The target is an Hpt domain-containing protein from Hypnocyclicus thermotrophus.

Target sequence: MVIIMTNEELKKIFLENNNKILNNLDKNNDNYRQAIHKLCSIAMCFDDDIVIDLSIEIAENKENKKLVKEKLDNLNNYIQINYKNY

Starting antibody Fv, numbered sequentially along each chain: VH: QVQLVQSGAEVKKPGSSVKVSCKASGGNFSRFVLSWVRQAPGQGLEWMGGIAVRSGTANYAQKFQGRVTITADESTSTAYMELSSLRSEDTAVYYCARLNRYYSGIADGTVYVIKIWGQGTTVTVSS VL: QSALTQPASVSASPGQSITISCTGTSSNIGGNSPVSWYQQHPGKAPKLLIFDVSVRSSGVSHRFSGSKSGNTASLTISGLQAEDEADYYCSSQYSWEGAVFGTGTKVTVL

Computed backbone of the complex, before any changes:
């Protein structure tokens, strides 16, 4: 039996992880770095170049907390608009 | 969802050439990075080369340098692999495949992985 | 250039766990090169199972897991099922400009 994550579960996990990043912006610890790496793994599951490219940009600039917040807000908004029915 | 559909099976004589097509649907073809991978009967996977469609830049495995040409046509969303001077050892299934980019914590940088494969094209080289 | 080394075959009974090894060098698996794993059923194209050493691709069962230590990566299949009978390939790839595949492992479910 193959266990497949539903679209609703994928969206939920993605947004929860994004909030974890947002809640740790003032920190430079393992939780923040792990959440950044998880963002990119989850982004691959959407198979959407916009989601993937934004996630890579965030990860490449993980020390620039202002940029991370701005791009992550854009990514969250993009998901809410374009994956509304997930 | 991105799909890759390849041209049909081919039977070729030694010394001739073959050109396999790979038509993409879905996604933005201009942003694609594609690889060609072959598999001889009963054998493993062998990377032949790849192309970054946007730049038109192709790279080839050393083994195939001089015999393989990989191209892409953005107007038809189709990539091509041409293998010349065919030998019986070139009998194989030829796959086109699309790479996905991701950020790797292990590599600490942006890397690639083959994720989406075409159905394969059987090329038989015989007298 | 050189293929990554895998055992030619591995077999086990349904419900058991198996581990497939993939051995390279310090310049690929032993370094920071990502490792991926592919499943191939007869007559079918390969399917990506694992990328970045241990990350499952979308739609892949949690029974599949990956790891690496030194120059060796490992794929573990737990709770072996009949549909897991297939060929398995590891791969090491940094850039789009080259990929190295393993020699392949045939998994047989007894």
């Amino acid at each position: 039996m193959v266990i497949i994550m539903t679209n609703e579960e994928l969206k939920k996990i993605f947004l929860e992880n994004n909030n974890k990043i947002l809640n740790n912006l003032d920190k430079n610890n393992d939780n923040y770095r792990q959440a950044i790496h998880k963002l990119c793994s989850i982004a691959m599951c959407f198979d959407d170049d916009i989601v993937i490219d934004l996630s890579i940009e965030i990860a490449e600039n993980k020390e620039n907390k202002k940029l991370v917040k701005e791009k992550l807000d854009n990514l969250n908004n993009y998901i809410q608009i374009n994956y509304k029915n997930y | 969802q991105v799909q890759l559909v390849q041209s049909g099976a081919e039977v070729k004589k030694p010394g001739s050439s073959v050109k396999v097509s790979c038509k993409a649907s879905g996604g933005n073809f201009s942003r694609f990075v594609l690889s060609w991978v072959r598999q001889a009967p009963g054998q493993g996977l062998e990377w032949m080369g790849g192309i970054a469609v946007r730049s038109g830049t192709a790279n080839y495995a050393q083994k195939f340098q001089g015999r393989v040409t990989i191209t892409a046509d953005e107007s038809t969303s189709t990539a091509y692999m041409e293998l010349s001077s065919l030998r019986s050892e070139d009998t194989a299934v030829y796959y086109c495949a699309r790479l996905n980019r991701y950020y790797s914590g292990i590599a600490d940088g942006t890397v690639y992985v083959i994720k989406i494969w075409g159905q394969g094209t059987t090329v038989t080289v015989s007298s | 250039q050189s293929a990554l080394t895998q055992p030619a075959s591995v077999s086990a009974s349904p419900g058991q766990s198996i581990t497939i090894s993939c051995t390279g060098t310090s310049s690929n698996i032993g370094g920071n090169s990502p490792v991926s794993w592919y499943q191939q059923h007869p007559g079918k194209a390969p399917k990506l199972l694992i990328f970045d050493v241990s990350v499952r691709s979308s739609g892949v069962s949690h029974r599949f897991s990956g790891s690496k230590s030194g120059n060796t990566a490992s794929l573990t299949i737990s709770g072996l099922q009949a549909e897991d009978e297939a060929d398995y390939y590891c791969s090491s790839q940094y850039s789009w400009e080259g990929a190295v595949f393993g020699t392949g492992t045939k998994v047989t479910v007894l």

All structures and binding effects described here are computed predictions, not measurements.

The first mutant, light-chain p.Val55Ser, shows predicted affinity on a par with the starting design, which remains the running best. In CDR-L2, valine only grazes target Ser41, whereas serine hydrogen-bonds to it. Elsewhere, light-chain Phe51 meets Ser41 and heavy-chain Lys115 gains a salt bridge to target Asp47, while heavy-chain Tyr103 leaves target His37. These gains and losses may simply cancel.

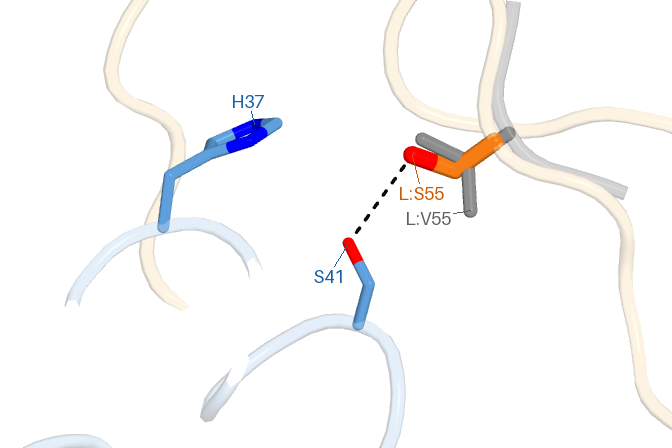
Light-chain p.Val55Ser near target His37 and Ser41, with the old side chain in gray, the new one in orange and target residues in blue. These views use one predicted model apiece and draw its polar contacts as dashes; a bond that most other predictions lack is treated as absent in the text.

Following heavy-chain p.Ile116Glu, the binder is expected to bind less tightly. This CDR-H3 isoleucine lies at the fringe of target Asp47, and the glutamate mutant has no reliably placed complex. A plausible cause is repulsion between neighboring carboxylates. The substitution is dropped.

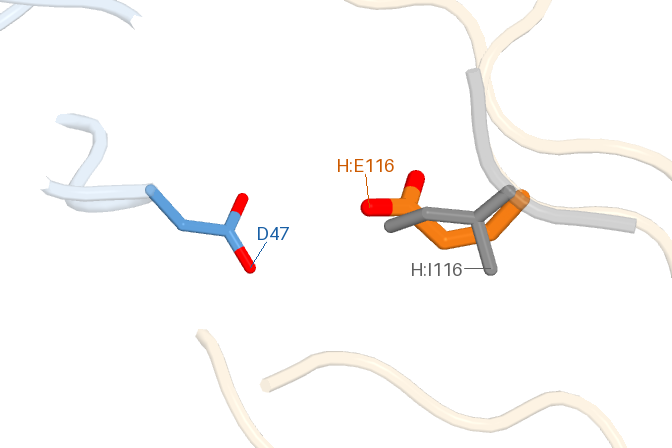
Heavy-chain p.Ile116Glu beside target Asp47.

Introduced together, heavy-chain p.Arg54Leu and p.Asp108Gly produce a loss in predicted binding. Arg54, in CDR-H2, has no lasting contact with the target, but Asp108, in CDR-H3, forms a salt bridge with target Lys62 that glycine cannot make. That makes Asp108 the likelier source of the loss, although the pair does not isolate it and the mutant's placement is uncertain. Neither is kept.

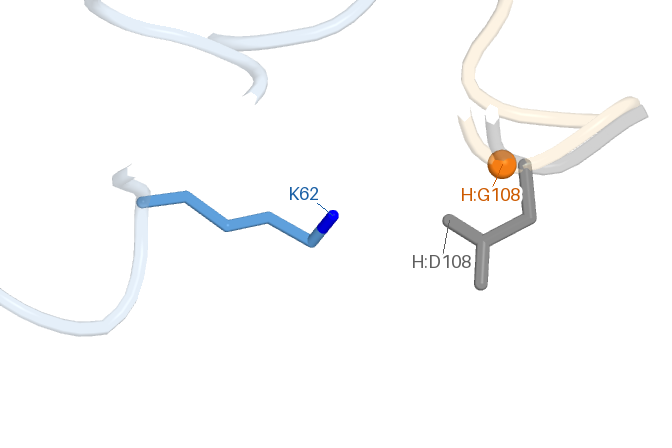
Heavy-chain p.Asp108Gly near target Lys62, with the mutant laid onto the earlier design's pose.

The mutant combining heavy-chain p.Arg98Ile and light-chain p.Ser58Thr has lower predicted affinity. Isoleucine removes the charge with which Arg98, at the base of CDR-H3, pairs with target Asp49. Threonine adds a methyl group where Ser58, in CDR-L2, rests against target Cys45. With no dependable model of the complex, either could be responsible, and both are set aside.

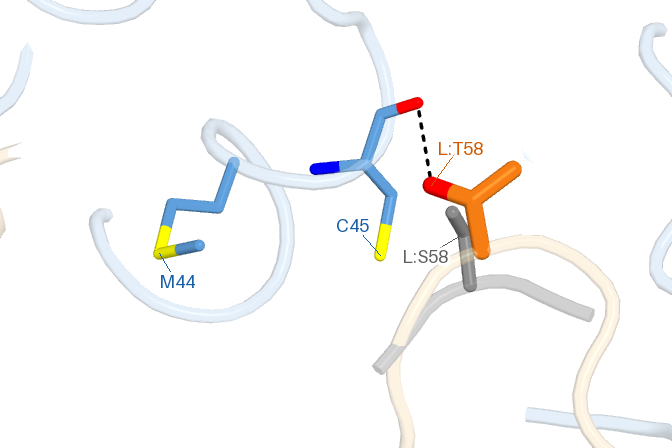
Light-chain p.Ser58Thr near target Met44 and Cys45.

After heavy-chain p.Asn100Gln, the binder is predicted to bind more tightly, and this mutant becomes the running best. Asn100, in CDR-H3, lies against target Met44 and hydrogen-bonds to target Asp47. Glutamine, longer by a methylene, keeps the Met44 contact but gives up the hydrogen bond, and light-chain Ser58 slips off target Cys45. The contacts do not explain the gain.

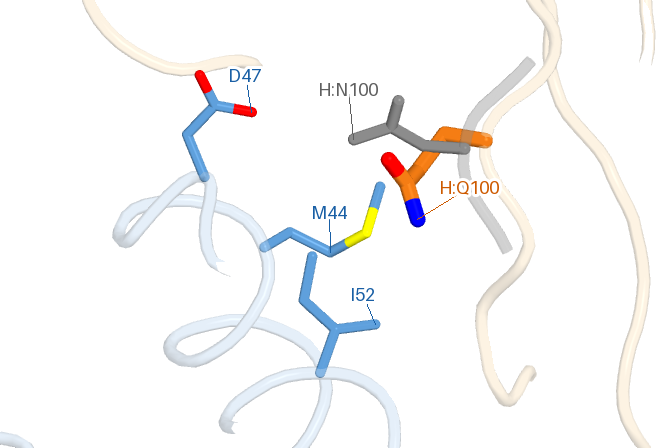
Heavy-chain p.Asn100Gln among target Met44, Asp47 and Ile52.

Introduced alone into the running best, heavy-chain p.Asp108Gly produces a large loss in predicted binding. The salt bridge to Lys62, in a target loop, is no longer possible, and the binder finds no convincing position. Glycine may also loosen CDR-H3, so both charge and loop shape could matter. Asp108 stays, and its removal probably contributed to the earlier paired loss.

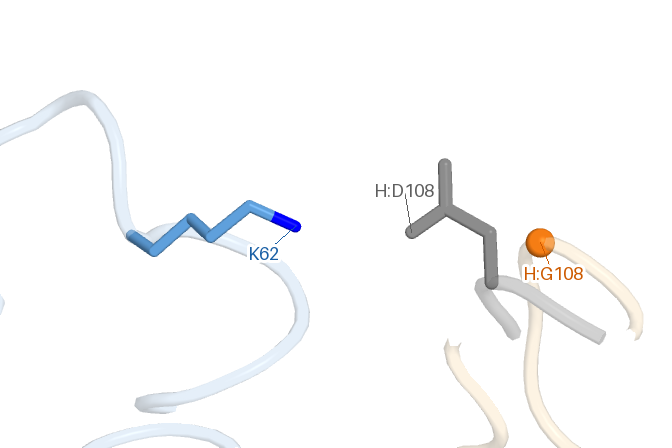
Heavy-chain p.Asp108Gly opposite target Lys62.

Mutant heavy-chain p.Tyr103Leu shows a steep fall in predicted affinity. The ring of this CDR-H3 tyrosine lies against the helical target residues His37, Cys40, Ala59 and Glu60, and the residue also hydrogen-bonds to target Lys62. Leucine yields no trustworthy pose and is not retained. It is hydrophobic, but probably too small and too branched to replace a broad, flat ring.

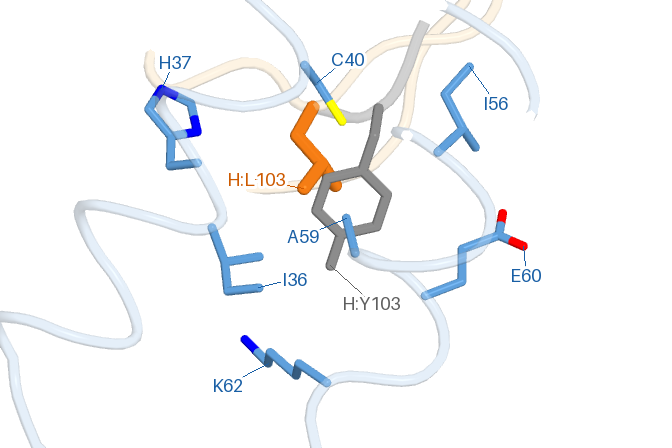
Heavy-chain p.Tyr103Leu with target His37, Cys40, Ala59, Glu60 and Lys62.

Following light-chain p.Phe51Arg and p.Arg56Gln, the binder is expected to bind far less tightly. Phe51 is a framework residue that nestles against target Met44, while Arg56, in CDR-L2, makes no persistent contact. The mutant cannot be placed with confidence. Putting a charge against a nonpolar methionine is the more obvious suspect, but the substitutions are not separated here, and both are discarded.

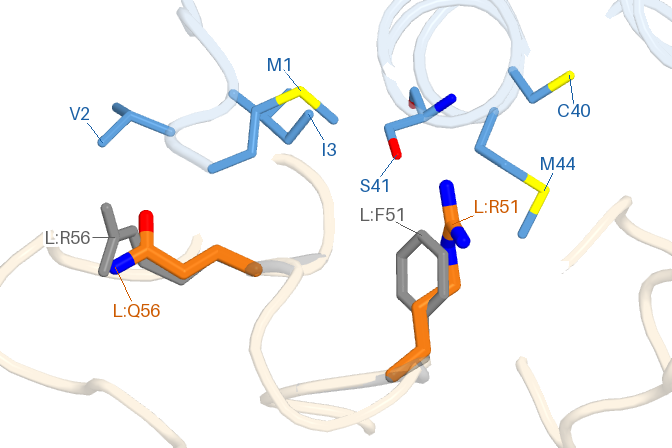
Light-chain p.Phe51Arg and p.Arg56Gln near the target's N-terminal residues and its Cys40, Ser41 and Met44, with the mutant laid onto the earlier design's pose.

In the running best, heavy-chain p.Arg54Ser produces a gain in predicted binding and is carried forward. Neither arginine nor serine at this CDR-H2 position stays in touch with the target. The only new contact is elsewhere, between light-chain Ser61 and target Val2. The effect is presumably indirect, and the contacts leave its cause open.

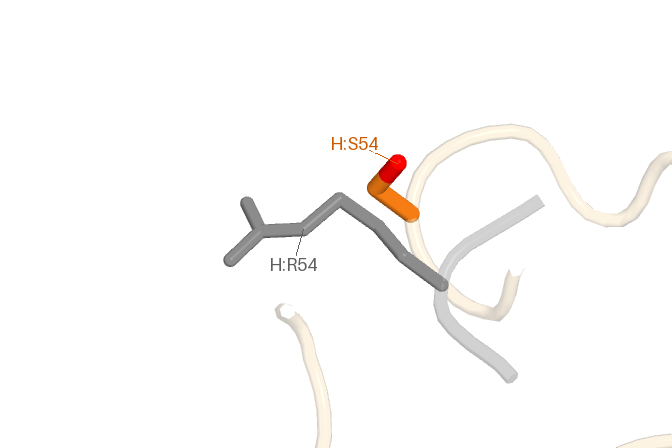
Heavy-chain p.Arg54Ser, with no target residue close enough to be drawn.

The mutant carrying heavy-chain p.Val53Pro and p.Gln100Arg has reduced predicted affinity. Position 53, in CDR-H2, has no regular target contact before or after. Arg100 keeps glutamine's contact with target Met44, reaches target Ile52, and forms salt bridges with target Asp49 and Asp53, so the contacts alone would suggest a gain. Proline may strain its loop, or the arginine may crowd acids already served by other heavy-chain arginines. The pair cannot distinguish these possibilities, and neither substitution is kept.

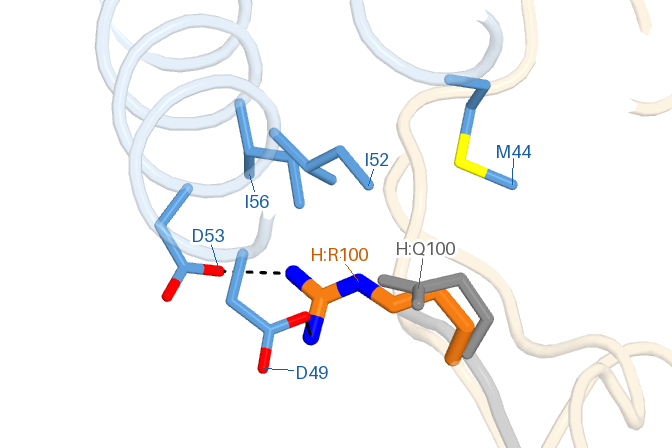
Heavy-chain p.Gln100Arg with target Met44, Asp49, Ile52, Asp53 and Ile56.

With heavy-chain p.Tyr103Trp, the binder is predicted to bind less tightly, so the running best is unchanged. Tryptophan still covers target Cys40, Ala59 and Glu60, but loses tyrosine's contact with His37 and its hydrogen bond to Lys62. Heavy-chain Gln100 reaches target Ile52, while heavy-chain Thr110 parts from target Ile56. In these surroundings, the larger ring apparently does not repay what it displaces.

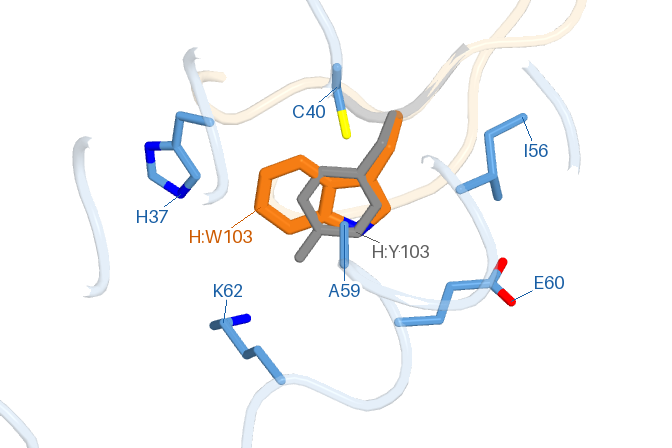
Heavy-chain p.Tyr103Trp amid target His37, Cys40, Ile56, Ala59, Glu60 and Lys62.

Introduced into the running best, heavy-chain p.Thr110Ile strengthens predicted binding and is adopted. In CDR-H3, threonine touches target Ile56 and hydrogen-bonds to target Glu60, whereas isoleucine makes nonpolar contact with both. A better hydrophobic match to Ile56 plausibly outweighs the lost hydrogen bond. Heavy-chain Gln100 also meets target Ile52, and near the target's N-terminus, light-chain His62 settles against Ile3 as light-chain Ser61 leaves Val2.

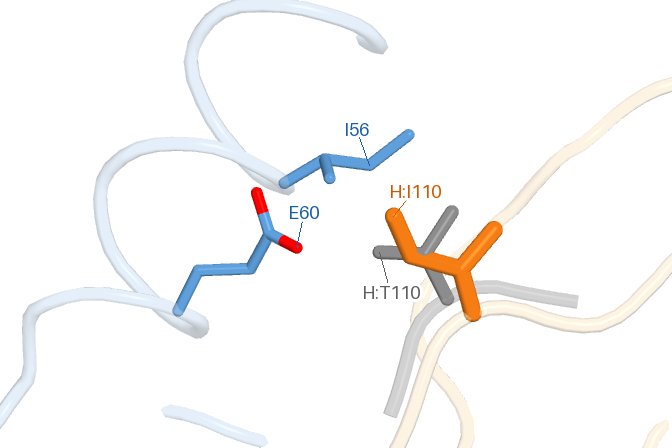
Heavy-chain p.Thr110Ile next to target Ile56 and Glu60.

The mutant joining heavy-chain p.Tyr103Trp with light-chain p.Ala99Val gains predicted affinity and becomes the running best. Tryptophan again gives up target His37 and Lys62 and keeps Cys40, Ala59 and Glu60, but now it also reaches Ile56. Heavy-chain Ile110 stays on Ile56 while releasing Glu60. Light-chain position 99, in CDR-L3, has no sustained target contact as either alanine or valine. The contrast with the earlier tryptophan mutant could reflect a hydrophobic cluster completed by Ile110, an indirect effect of Val99, or both.

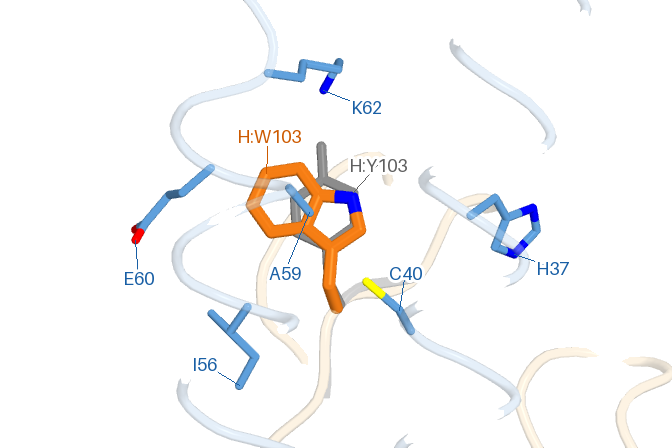
Heavy-chain p.Tyr103Trp with target His37, Cys40, Ile56, Ala59, Glu60 and Lys62.

Following heavy-chain p.Tyr102Phe, the binder is expected to bind about as tightly as the running best. Both rings at this CDR-H3 position sit against target Met44, which suggests that the ring does the work and the hydroxyl adds little. Tyr102 is retained.

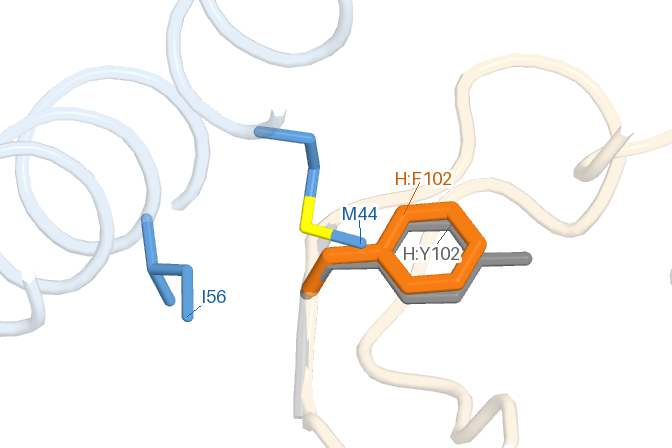
Heavy-chain p.Tyr102Phe near target Met44 and Ile56.

Placed in the running best, light-chain p.Phe51Trp produces a large loss in predicted binding and is not kept. Tryptophan preserves phenylalanine's contact with target Met44 and extends to Ser41. However, light-chain Val55 and Ser58, which in the running best rest on target Ser41 and Cys45 respectively, both lose their hold. The bulkier ring probably pushes CDR-L2 away from the helix.

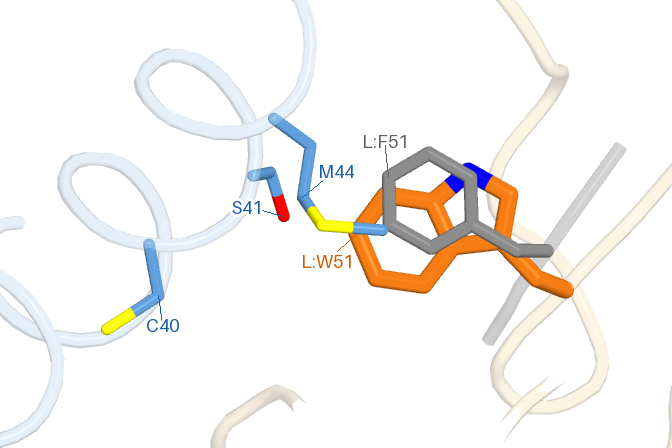
Light-chain p.Phe51Trp against target Cys40, Ser41 and Met44.

The best design overall carries heavy-chain p.Arg54Ser, p.Asn100Gln, p.Tyr103Trp and p.Thr110Ile, together with light-chain p.Ala99Val. Its predicted binding is far better than that of the starting design, and its interface is modelled with confidence.

Final sequence: VH: QVQLVQSGAEVKKPGSSVKVSCKASGGNFSRFVLSWVRQAPGQGLEWMGGIAVSSGTANYAQKFQGRVTITADESTSTAYMELSSLRSEDTAVYYCARLQRYWSGIADGIVYVIKIWGQGTTVTVSS VL: QSALTQPASVSASPGQSITISCTGTSSNIGGNSPVSWYQQHPGKAPKLLIFDVSVRSSGVSHRFSGSKSGNTASLTISGLQAEDEADYYCSSQYSWEGVVFGTGTKVTVL

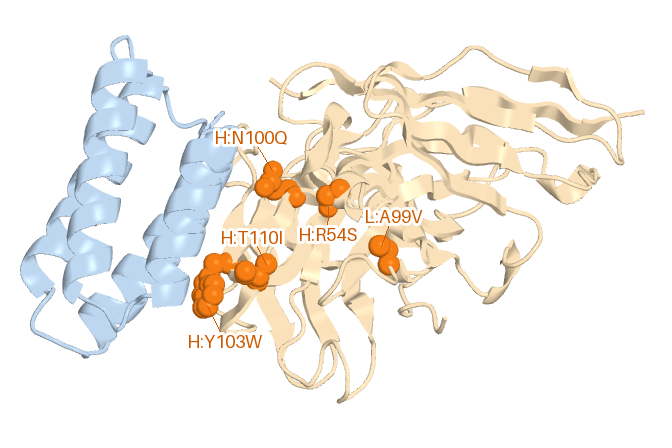
The final complex, with the target in pale blue, the binder in pale orange and the side chains that differ from the start as orange spheres.

For this target, the predictions favor a CDR-H3 that combines hydrophobic packing with complementary charges. Target Met44 is met by heavy-chain Gln100, an aromatic ring at heavy-chain 102 and light-chain Phe51, with light-chain Val55 and Ser58 resting on nearby Ser41 and Cys45. The target patch of Cys40, Ile56, Ala59 and Glu60 suits a large aromatic at heavy-chain 103 and isoleucine at 110. Tryptophan at 103 is favored only in the design that also has Ile110 and light-chain Val99.

Among the charges, heavy-chain Asp108 opposite target Lys62 has the clearest support. The modelled interface also pairs heavy-chain Arg31 and Arg101 with target Asp53, Arg98 with Asp49, and Lys115 with Asp47, though none of these is tested alone. Away from the interface, serine is preferred to arginine at heavy-chain 54.

The predictions argue against glycine at heavy-chain 108, leucine at 103, an acid at 116 beside target Asp47, and extra bulk at light-chain 51. Less certainly, because the evidence comes from paired substitutions, they disfavor a charge at light-chain 51 and the removal of heavy-chain Arg98. Added hydrogen bonds and salt bridges do not by themselves ensure tighter predicted binding.